Antibody Fv variants against an XRE family transcriptional regulator

An arginine on a target helix, met by both antibody chains, was the most distinctive residue of the site. The target was an XRE family transcriptional regulator from Bacillaceae, possibly a single domain of it. All structures and binding effects here were computed rather than measured, and may be mistaken.

Target sequence: MNTKLNTWIQKHNLDLQWFQEASKFPSYQVQKLLDDPQYKPDGTTMRIVLSIVKKKEDTAKLSDFWDV

Starting Fv: VH: EVQLVQSGAEVKKPGESLKISCKGSGYTFTDYELGWVRQMPGKGLEWMGIIWIEDSYTRYSPSFQGQVTISADKSITTAYLQWSSLKASDTAMYYCARYGETPPPGFDHWGQGTLVTVSS VL: DIVMTQTPLSSPVTLGQPASISCRSSQSLLLNKEFTSLYWLQQRPGQPPRLLIYEASNRFSGVPDRFSGSGAGTDFTLKISRVEAEDVGVYYCMQDYEEPYTFGGGTKVEIK

Predicted structure:
């Protein structure tokens, strides 16, 4: 199952490599963020992801990616 | 310029309710998180929690979960810290602080503080 | 919870001389390969805290270059190269690596 974040990445014509390089998260965390809809990251992780996404879409917010 | 202006000092009795405020200006209020920090008299700093303003999403330190409520009103660019029943041990200085994402991350701007005194 | 231990508790210094403050975390603050979740704050007497250093070593806007941060992993240092009268106050390290965010106990810098 794709996460909302993975779907967003695909919609913006980006890929796994881009996200790994932008986030600098370890591979297991990238896999959870992109492939595990049940993964609920902590606030620090959410903040980092949102800052990366806002570089491409400055109106992005937490609720675009997670049920908050 | 970025400013966080807090409500004035409070003198309360145990068992009373209280809601203190932090008004942000000089920036887009919903683009930043806002945290609350307690400083007991003569003591260090304690993180109480943080609110993601745009989403109205809060996270609390376990020490304060269920003890306080953090909220915000986007229409007047104001965040709140609230107790339903104050205790004498709530006597402290309370700061609000804006949390930046990039660059720089962290609590980059602080309110002036609200002194809360709770005594019989 | 991550415990942040500061030393010394008090640092009396002669005006114009250096000061050095240590912060040790109970676990590594390296979030991903590049993010060090360590900050330094200054609280002058009667004032709110203000941000000095973010990500262990970066000076916040408007902070004089006599302040510098260094360290990695679990051991961090704030240095003031030449202490001025306006530098009197309490200095705190802080981590946001994980919740709850925690602070060191503070180091009071004062002129002797």
């Amino acid at each position: 199952m794709n996460t909302k974040l993975n779907t967003w990445i695909q919609k913006h014509n980006l890929d796994l490599q881009w996200f790994q390089e932008a986030s600098k998260f370890p591979s297991y965390q990238v896999q959870k963020l992109l492939d595990d809809p049940q993964y609920k990251p902590d606030g620090t992780t959410m903040r980092i992801v949102l800052s990366i996404v806002k570089k491409k879409e400055d109106t992005a917010k937490l609720s675009d990616f997670w049920d908050v | 310029e970025v400013q966080l202006v807090q409500s004035g000092a409070e003198v309360k009795k145990p068992g009373e309710s209280l809601k203190i405020s932090c008004k942000g200006s000089g920036y887009t209020f919903t683009d930043y998180e806002l945290g609350w920090v307690r400083q007991m008299p003569g003591k260090g700093l304690e993180w109480m929690g943080i609110i993601w303003i745009e989403d109205s999403y809060t996270r609390y330190s376990p020490s304060f979960q269920g003890q306080v409520t953090i909220s915000a009103d986007k229409s007047i660019t104001t965040a709140y810290l609230q107790w339903s029943s104050l205790k004498a041990s709530d006597t402290a200085m309370y700061y609000c602080a804006r949390y930046g994402e990039t660059p720089p991350p962290g609590f980059d701007h602080w309110g002036q503080g609200t002194l809360v005194t709770v005594s019989s | 919870d991550i415990v942040m231990t500061q030393t010394p508790l008090s640092s009396p210094v002669t005006l114009g001389q250096p000061a050095s403050i240590s912060c040790r975390s109970s676990q590594s603050l390296l979030l991903n390969k590049e993010f060090t979740s360590l900050y330094w704050l200054q609280q002058r007497p009667g004032q709110p805290p203000r941000l000095l250093i973010y990500e262990a070593s970066n000076r916040f806007s408007g902070v004089p270059d006599r302040f510098s941060g260094s360290g990695a992993g679990t051991d961090f240092t704030l240095k003031i190269s030449r202490v001025e009268a306006e530098d009197v106050g309490v200095y705190y390290c802080m981590q946001d690596y994980e919740e709850p965010y925690t602070f060191g106990g503070g180091t009071k810098v004062e002129i002797k």

Binder residues are marked heavy or light and numbered sequentially along each chain; unmarked residues belong to the target. At the start, the arginine, R47, formed a salt bridge with heavy E33, lay against heavy Y99 and hydrogen-bonded to light Y101. CDR-H2 covered K61 to S63, and CDR-L1 met S23 to F25. Each variant was built on and compared with the template, the best design up to that point.

(1) Carrying heavy E33→D + light N32→V, the Fv was predicted to be a far weaker binder than the template. No reliable bound arrangement emerged. The shorter acid may have fallen short of R47, and valine could not offer the asparagine's hydrogen bond to the S23 backbone, but neither explanation could be checked.

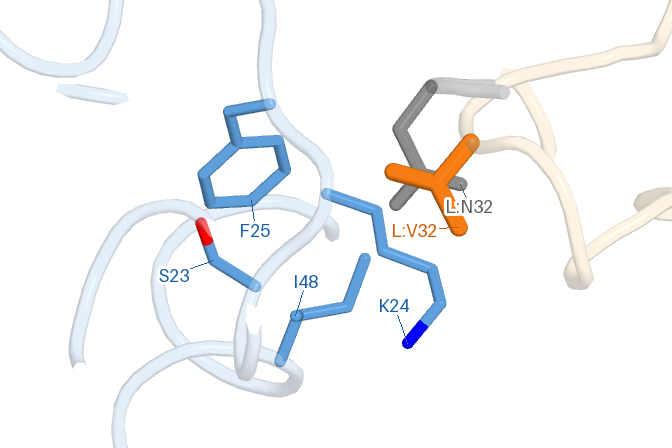
Light N32→V overlaid on the template's pose, with the old side chain gray, the new one orange, and target S23, K24, F25 and I48 blue. Each close-up shows one of several predicted models, with close polar atoms joined by dashes; the text goes by what most predictions agree on, which may be fewer bonds.

(2) Following heavy E101→F + light N32→T, the binder was expected to hold the target far more tightly, and it became the template. In CDR-H3, phenylalanine traded a salt bridge with K54 for packing against L50, S51 and K54, suggesting that this helical face suited a nonpolar ring. Light T32 stayed against K24 and F25 without the S23 hydrogen bond, so that bond appeared dispensable.

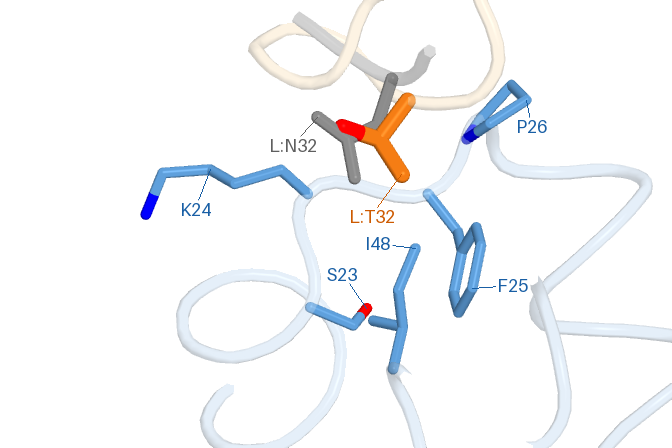
Light N32→T beside target S23, K24, F25, P26 and I48.

(3) According to the prediction, the heavy D55→E + light E34→D variant bound about as well as the template, which was kept. Heavy E55 retained the hydrogen bond to the L62 backbone but lost those to S63, while light D34 added a salt bridge with K24. The loss and gain may have cancelled.

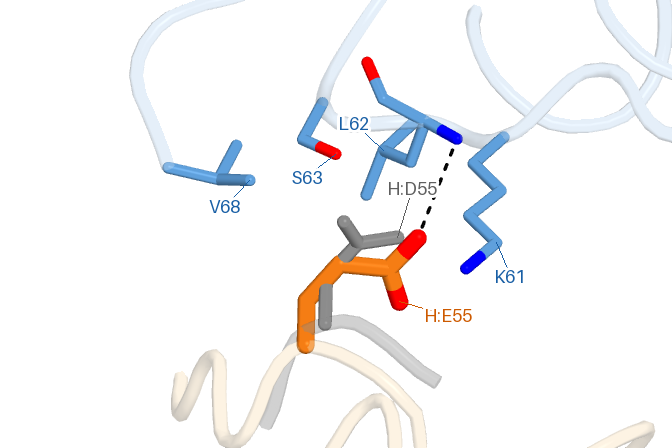
Heavy D55→E beside target K61, L62, S63 and V68.

(4) The modelled interaction of the heavy E33→M + heavy T102→S variant lost strength against the template. Methionine rested on R47 but could not pair with its charge, and light Y101 lost its hydrogen bond to that arginine. Serine only grazed S51, where threonine had packed. Either mutation could have contributed.

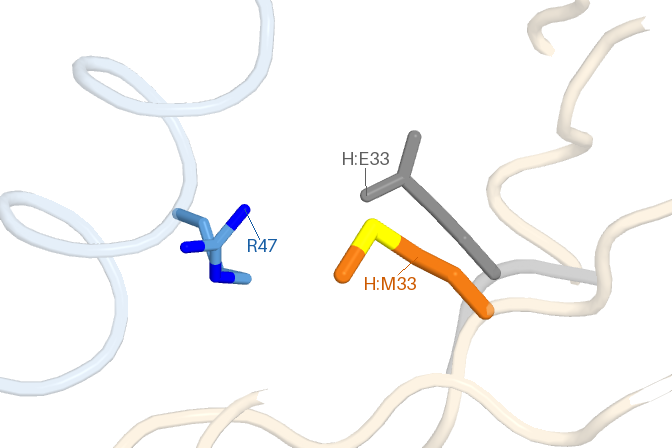
Heavy E33→M beside target R47.

(5) Variant light E99→K + light Y101→T, assessed against the target, showed a large loss in predicted affinity. In the template's CDR-L3, the light E99 backbone had hydrogen-bonded to D42, and light Y101 to R47. Lysine might have eased the repulsion from D42, whereas threonine was probably too short to reach R47. The variant could not be placed with confidence, leaving its contacts unknown.

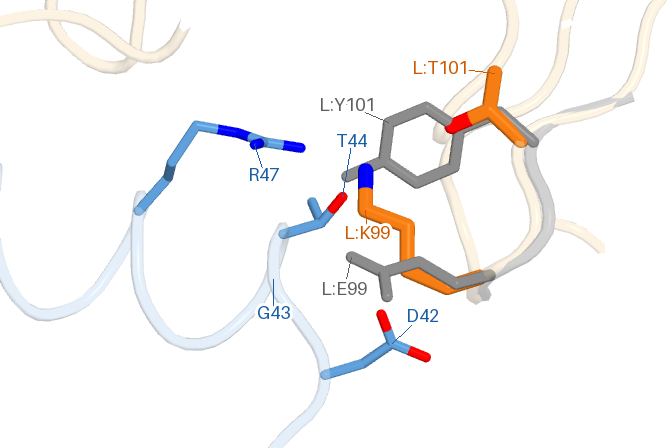
Light E99→K + light Y101→T overlaid on the template's pose, near target D42, G43, T44 and R47.

(6) With light K33→D + light D96→N, the Fv was predicted to be a much weaker binder. Light D33 lost the backbone hydrogen bond and most of the packing with K24. Light N96 kept its backbone bond to T44 but gave up the side-chain contacts there and the salt bridge with R47. Loosening both light-chain loops together may have been costly.

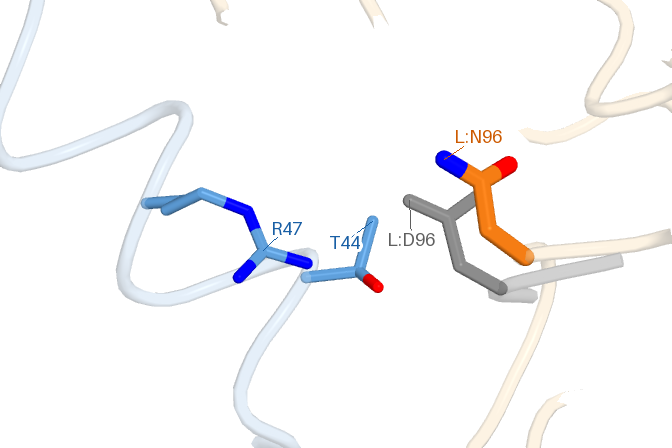
Light D96→N beside target T44 and R47.

(7) After light F35→I + light D96→G, tighter binding was predicted, and both mutations entered the template. Isoleucine lost the ring's packing on T44 and I48, and glycine kept only the backbone bond to T44, so the salt bridge from light D96 to R47 seemed unnecessary. Meanwhile, light L31 settled against I48 and light Y101 hydrogen-bonded to T44. Smaller side chains may have let these neighbours fit the helix better.

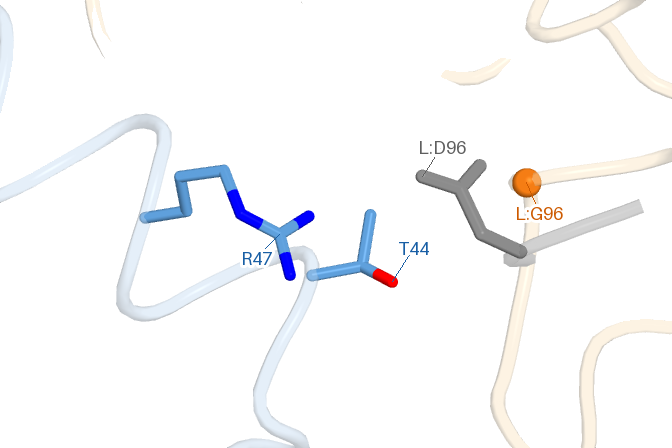
Light D96→G beside target T44 and R47.

(8) By the prediction, the heavy E33→Y + light T32→K variant bound far worse than the template. It gave no trustworthy complex. Tyrosine removed an acid paired with R47, and lysine put a positive charge where threonine had touched K24 and F25; both were plausible liabilities beside basic target residues.

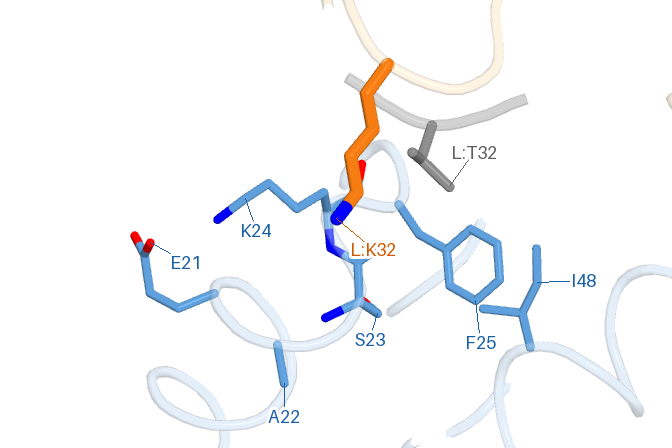
Light T32→K overlaid on the template's pose, near target S23, K24, F25 and I48.

(9) The computed interaction of the light K33→V + light E34→Y variant lost much of the template's strength. Both new residues still lay against K24, and the backbone hydrogen bond to it survived. Elsewhere, heavy D55 lost its bond to the S63 backbone. The contacts did not explain so large a drop.

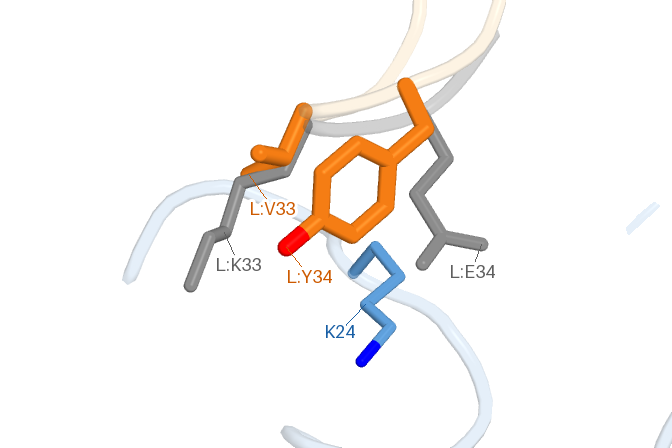
Light K33→V + light E34→Y beside target K24.

(10) Variant heavy D55→E + heavy T102→Y showed a gain in predicted affinity and became the template. Threonine had by then made no lasting contact, whereas tyrosine lay across R47, I48 and S51. Heavy E55 left V68 but packed along K61 to S63, kept the S63 hydrogen bonds and also bonded to the L62 backbone. Broader coverage by either side chain could have helped.

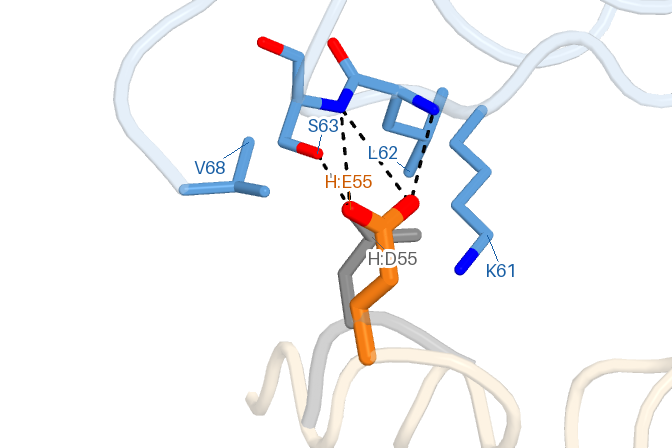
Heavy D55→E with target K61, L62, S63 and V68.

(11) Carrying heavy Y57→R + heavy Y102→F, the Fv was predicted to bind far more weakly, and its placement was uncertain. Heavy Y57 had covered M46 and V68, a nonpolar patch probably ill suited to arginine. Heavy F102 kept a ring but lacked the hydroxyl, whose contribution could not be separated out.

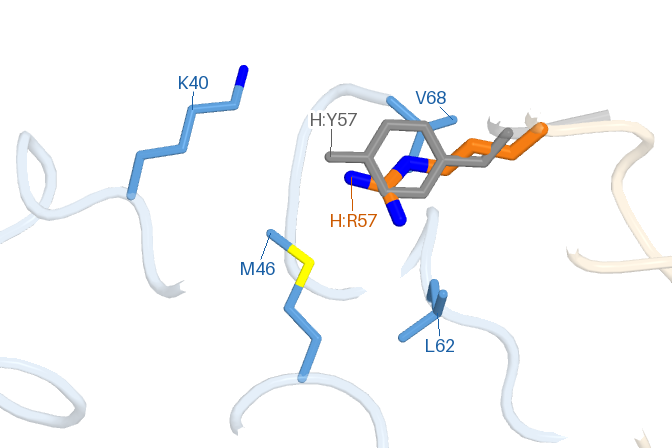
Heavy Y57→R beside target K40, M46, L62 and V68.

(12) Following heavy Y102→Q + light T32→D, the binder was expected to hold the target much less tightly. Glutamine touched and hydrogen-bonded to S51 but no longer covered R47 or I48. Light D32 kept K24 and lost F25, and light G96 lost its backbone bond to T44. The new polar contact apparently could not make up for these losses.

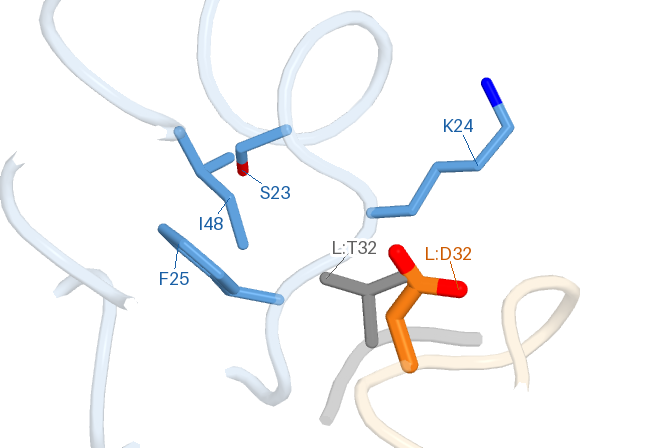
Light T32→D beside target S23, K24, F25 and I48.

(13) According to the prediction, the heavy Y99→K + heavy F101→Y variant bound far worse than the template. Lysine left R47 and merely brushed T44, while heavy Y101 kept R47 but lost L50, S51 and K54. The heavy E33 salt bridge and the bonds from heavy E55 to S63 also disappeared. A positive charge near R47, a hydroxyl on the packed ring, or both may have unsettled the interface.

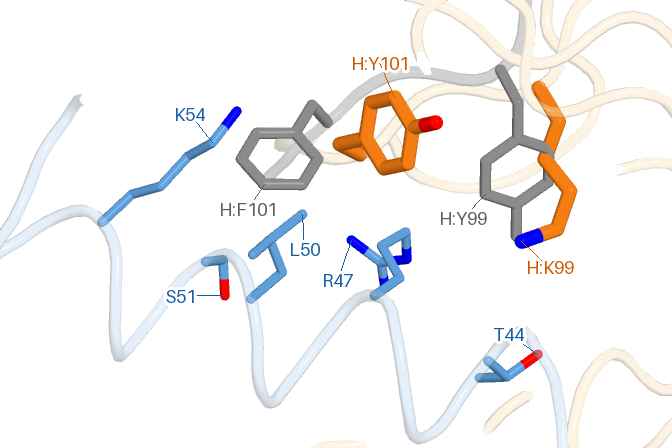
Heavy Y99→K + heavy F101→Y beside target T44, R47, L50, S51 and K54.

(14) The modelled interaction of the light G96→Y + light Y97→F variant weakened sharply against the template. Locally, little changed: light Y96 kept the backbone bond to T44, and light F97 still only skimmed D42 and T44. However, heavy F101 lost K54, and heavy Y102 lost R47 and I48. A bulky ring in place of glycine may have displaced CDR-H3.

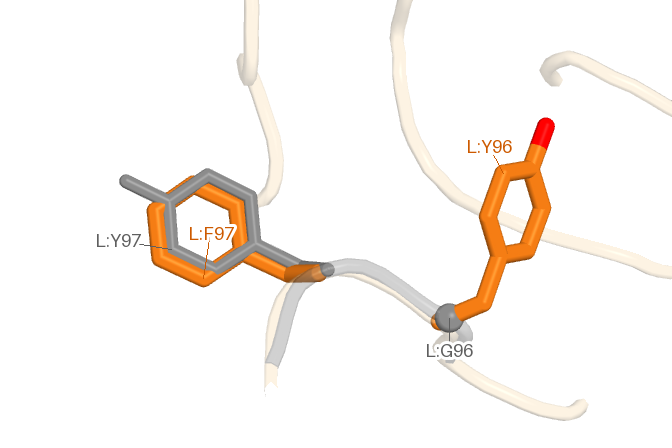
Light G96→Y + light Y97→F, with no target residue near enough to be drawn.

(15) Variant heavy E33→Y + light E99→H showed a large loss in predicted affinity and yielded no dependable binding geometry. Light E99 had bonded to D42 through its backbone, which histidine could in principle preserve. Losing the heavy E33 salt bridge with R47 was therefore the likelier cause, though it was not isolated.

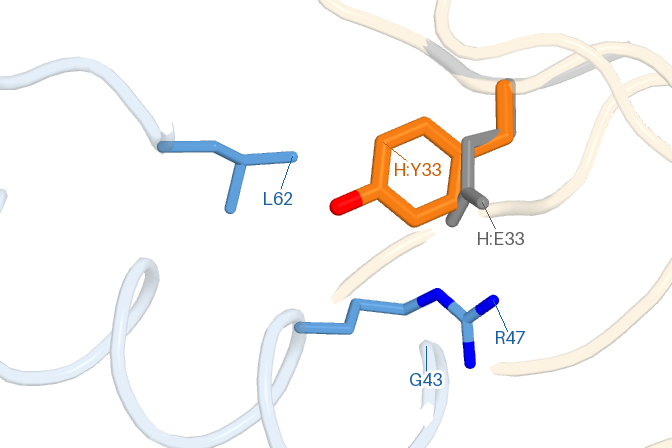
Heavy E33→Y overlaid on the template's pose, near target G43, R47 and L62.

The best design overall was variant 10, carrying heavy D55→E + heavy E101→F + heavy T102→Y + light N32→T + light F35→I + light D96→G. It was predicted to bind far better than the start, and its interface was modelled with confidence.

Final Fv: VH: EVQLVQSGAEVKKPGESLKISCKGSGYTFTDYELGWVRQMPGKGLEWMGIIWIEESYTRYSPSFQGQVTISADKSITTAYLQWSSLKASDTAMYYCARYGFYPPPGFDHWGQGTLVTVSS VL: DIVMTQTPLSSPVTLGQPASISCRSSQSLLLTKEITSLYWLQQRPGQPPRLLIYEASNRFSGVPDRFSGSGAGTDFTLKISRVEAEDVGVYYCMQGYEEPYTFGGGTKVEIK

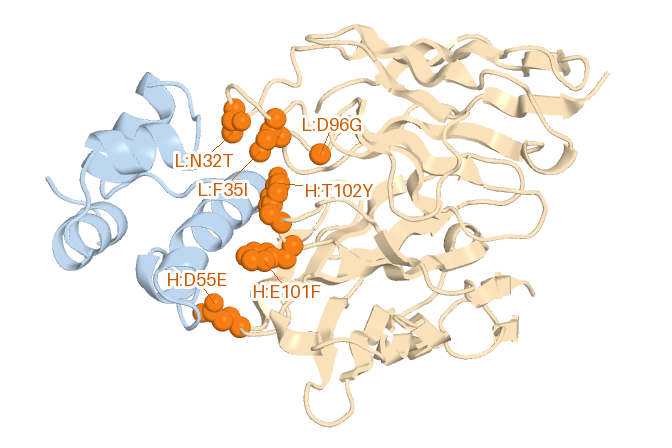
The final complex, with the target pale blue, the binder pale orange and side chains that differ from the start as orange spheres.

Because mutations came in pairs, the preferences at single positions remained inferences. Around R47, the predictions favored glutamate at heavy 33 and tyrosines at heavy 99 and light 101; every variant that altered one of these fared worse. Along the helix from R47 to K54, they favored aromatic cover from heavy F101 and heavy Y102, with glycine at light 96 and isoleucine at light 35 perhaps leaving room for a close fit.

At the flanks, the favored designs kept heavy W52 on L62, heavy Y57 on M46 and V68, and acids at heavy 54 and 55 beside K61 to S63. They also set a small, neutral threonine at light 32 against K24 and F25, and preserved backbone hydrogen bonds to K24, D42 and T44. The predictions argued against added positive charge near R47, charged residues at heavy 57 or light 32, bulk at light 96, and exchanging the CDR-H3 rings for flexible polar side chains.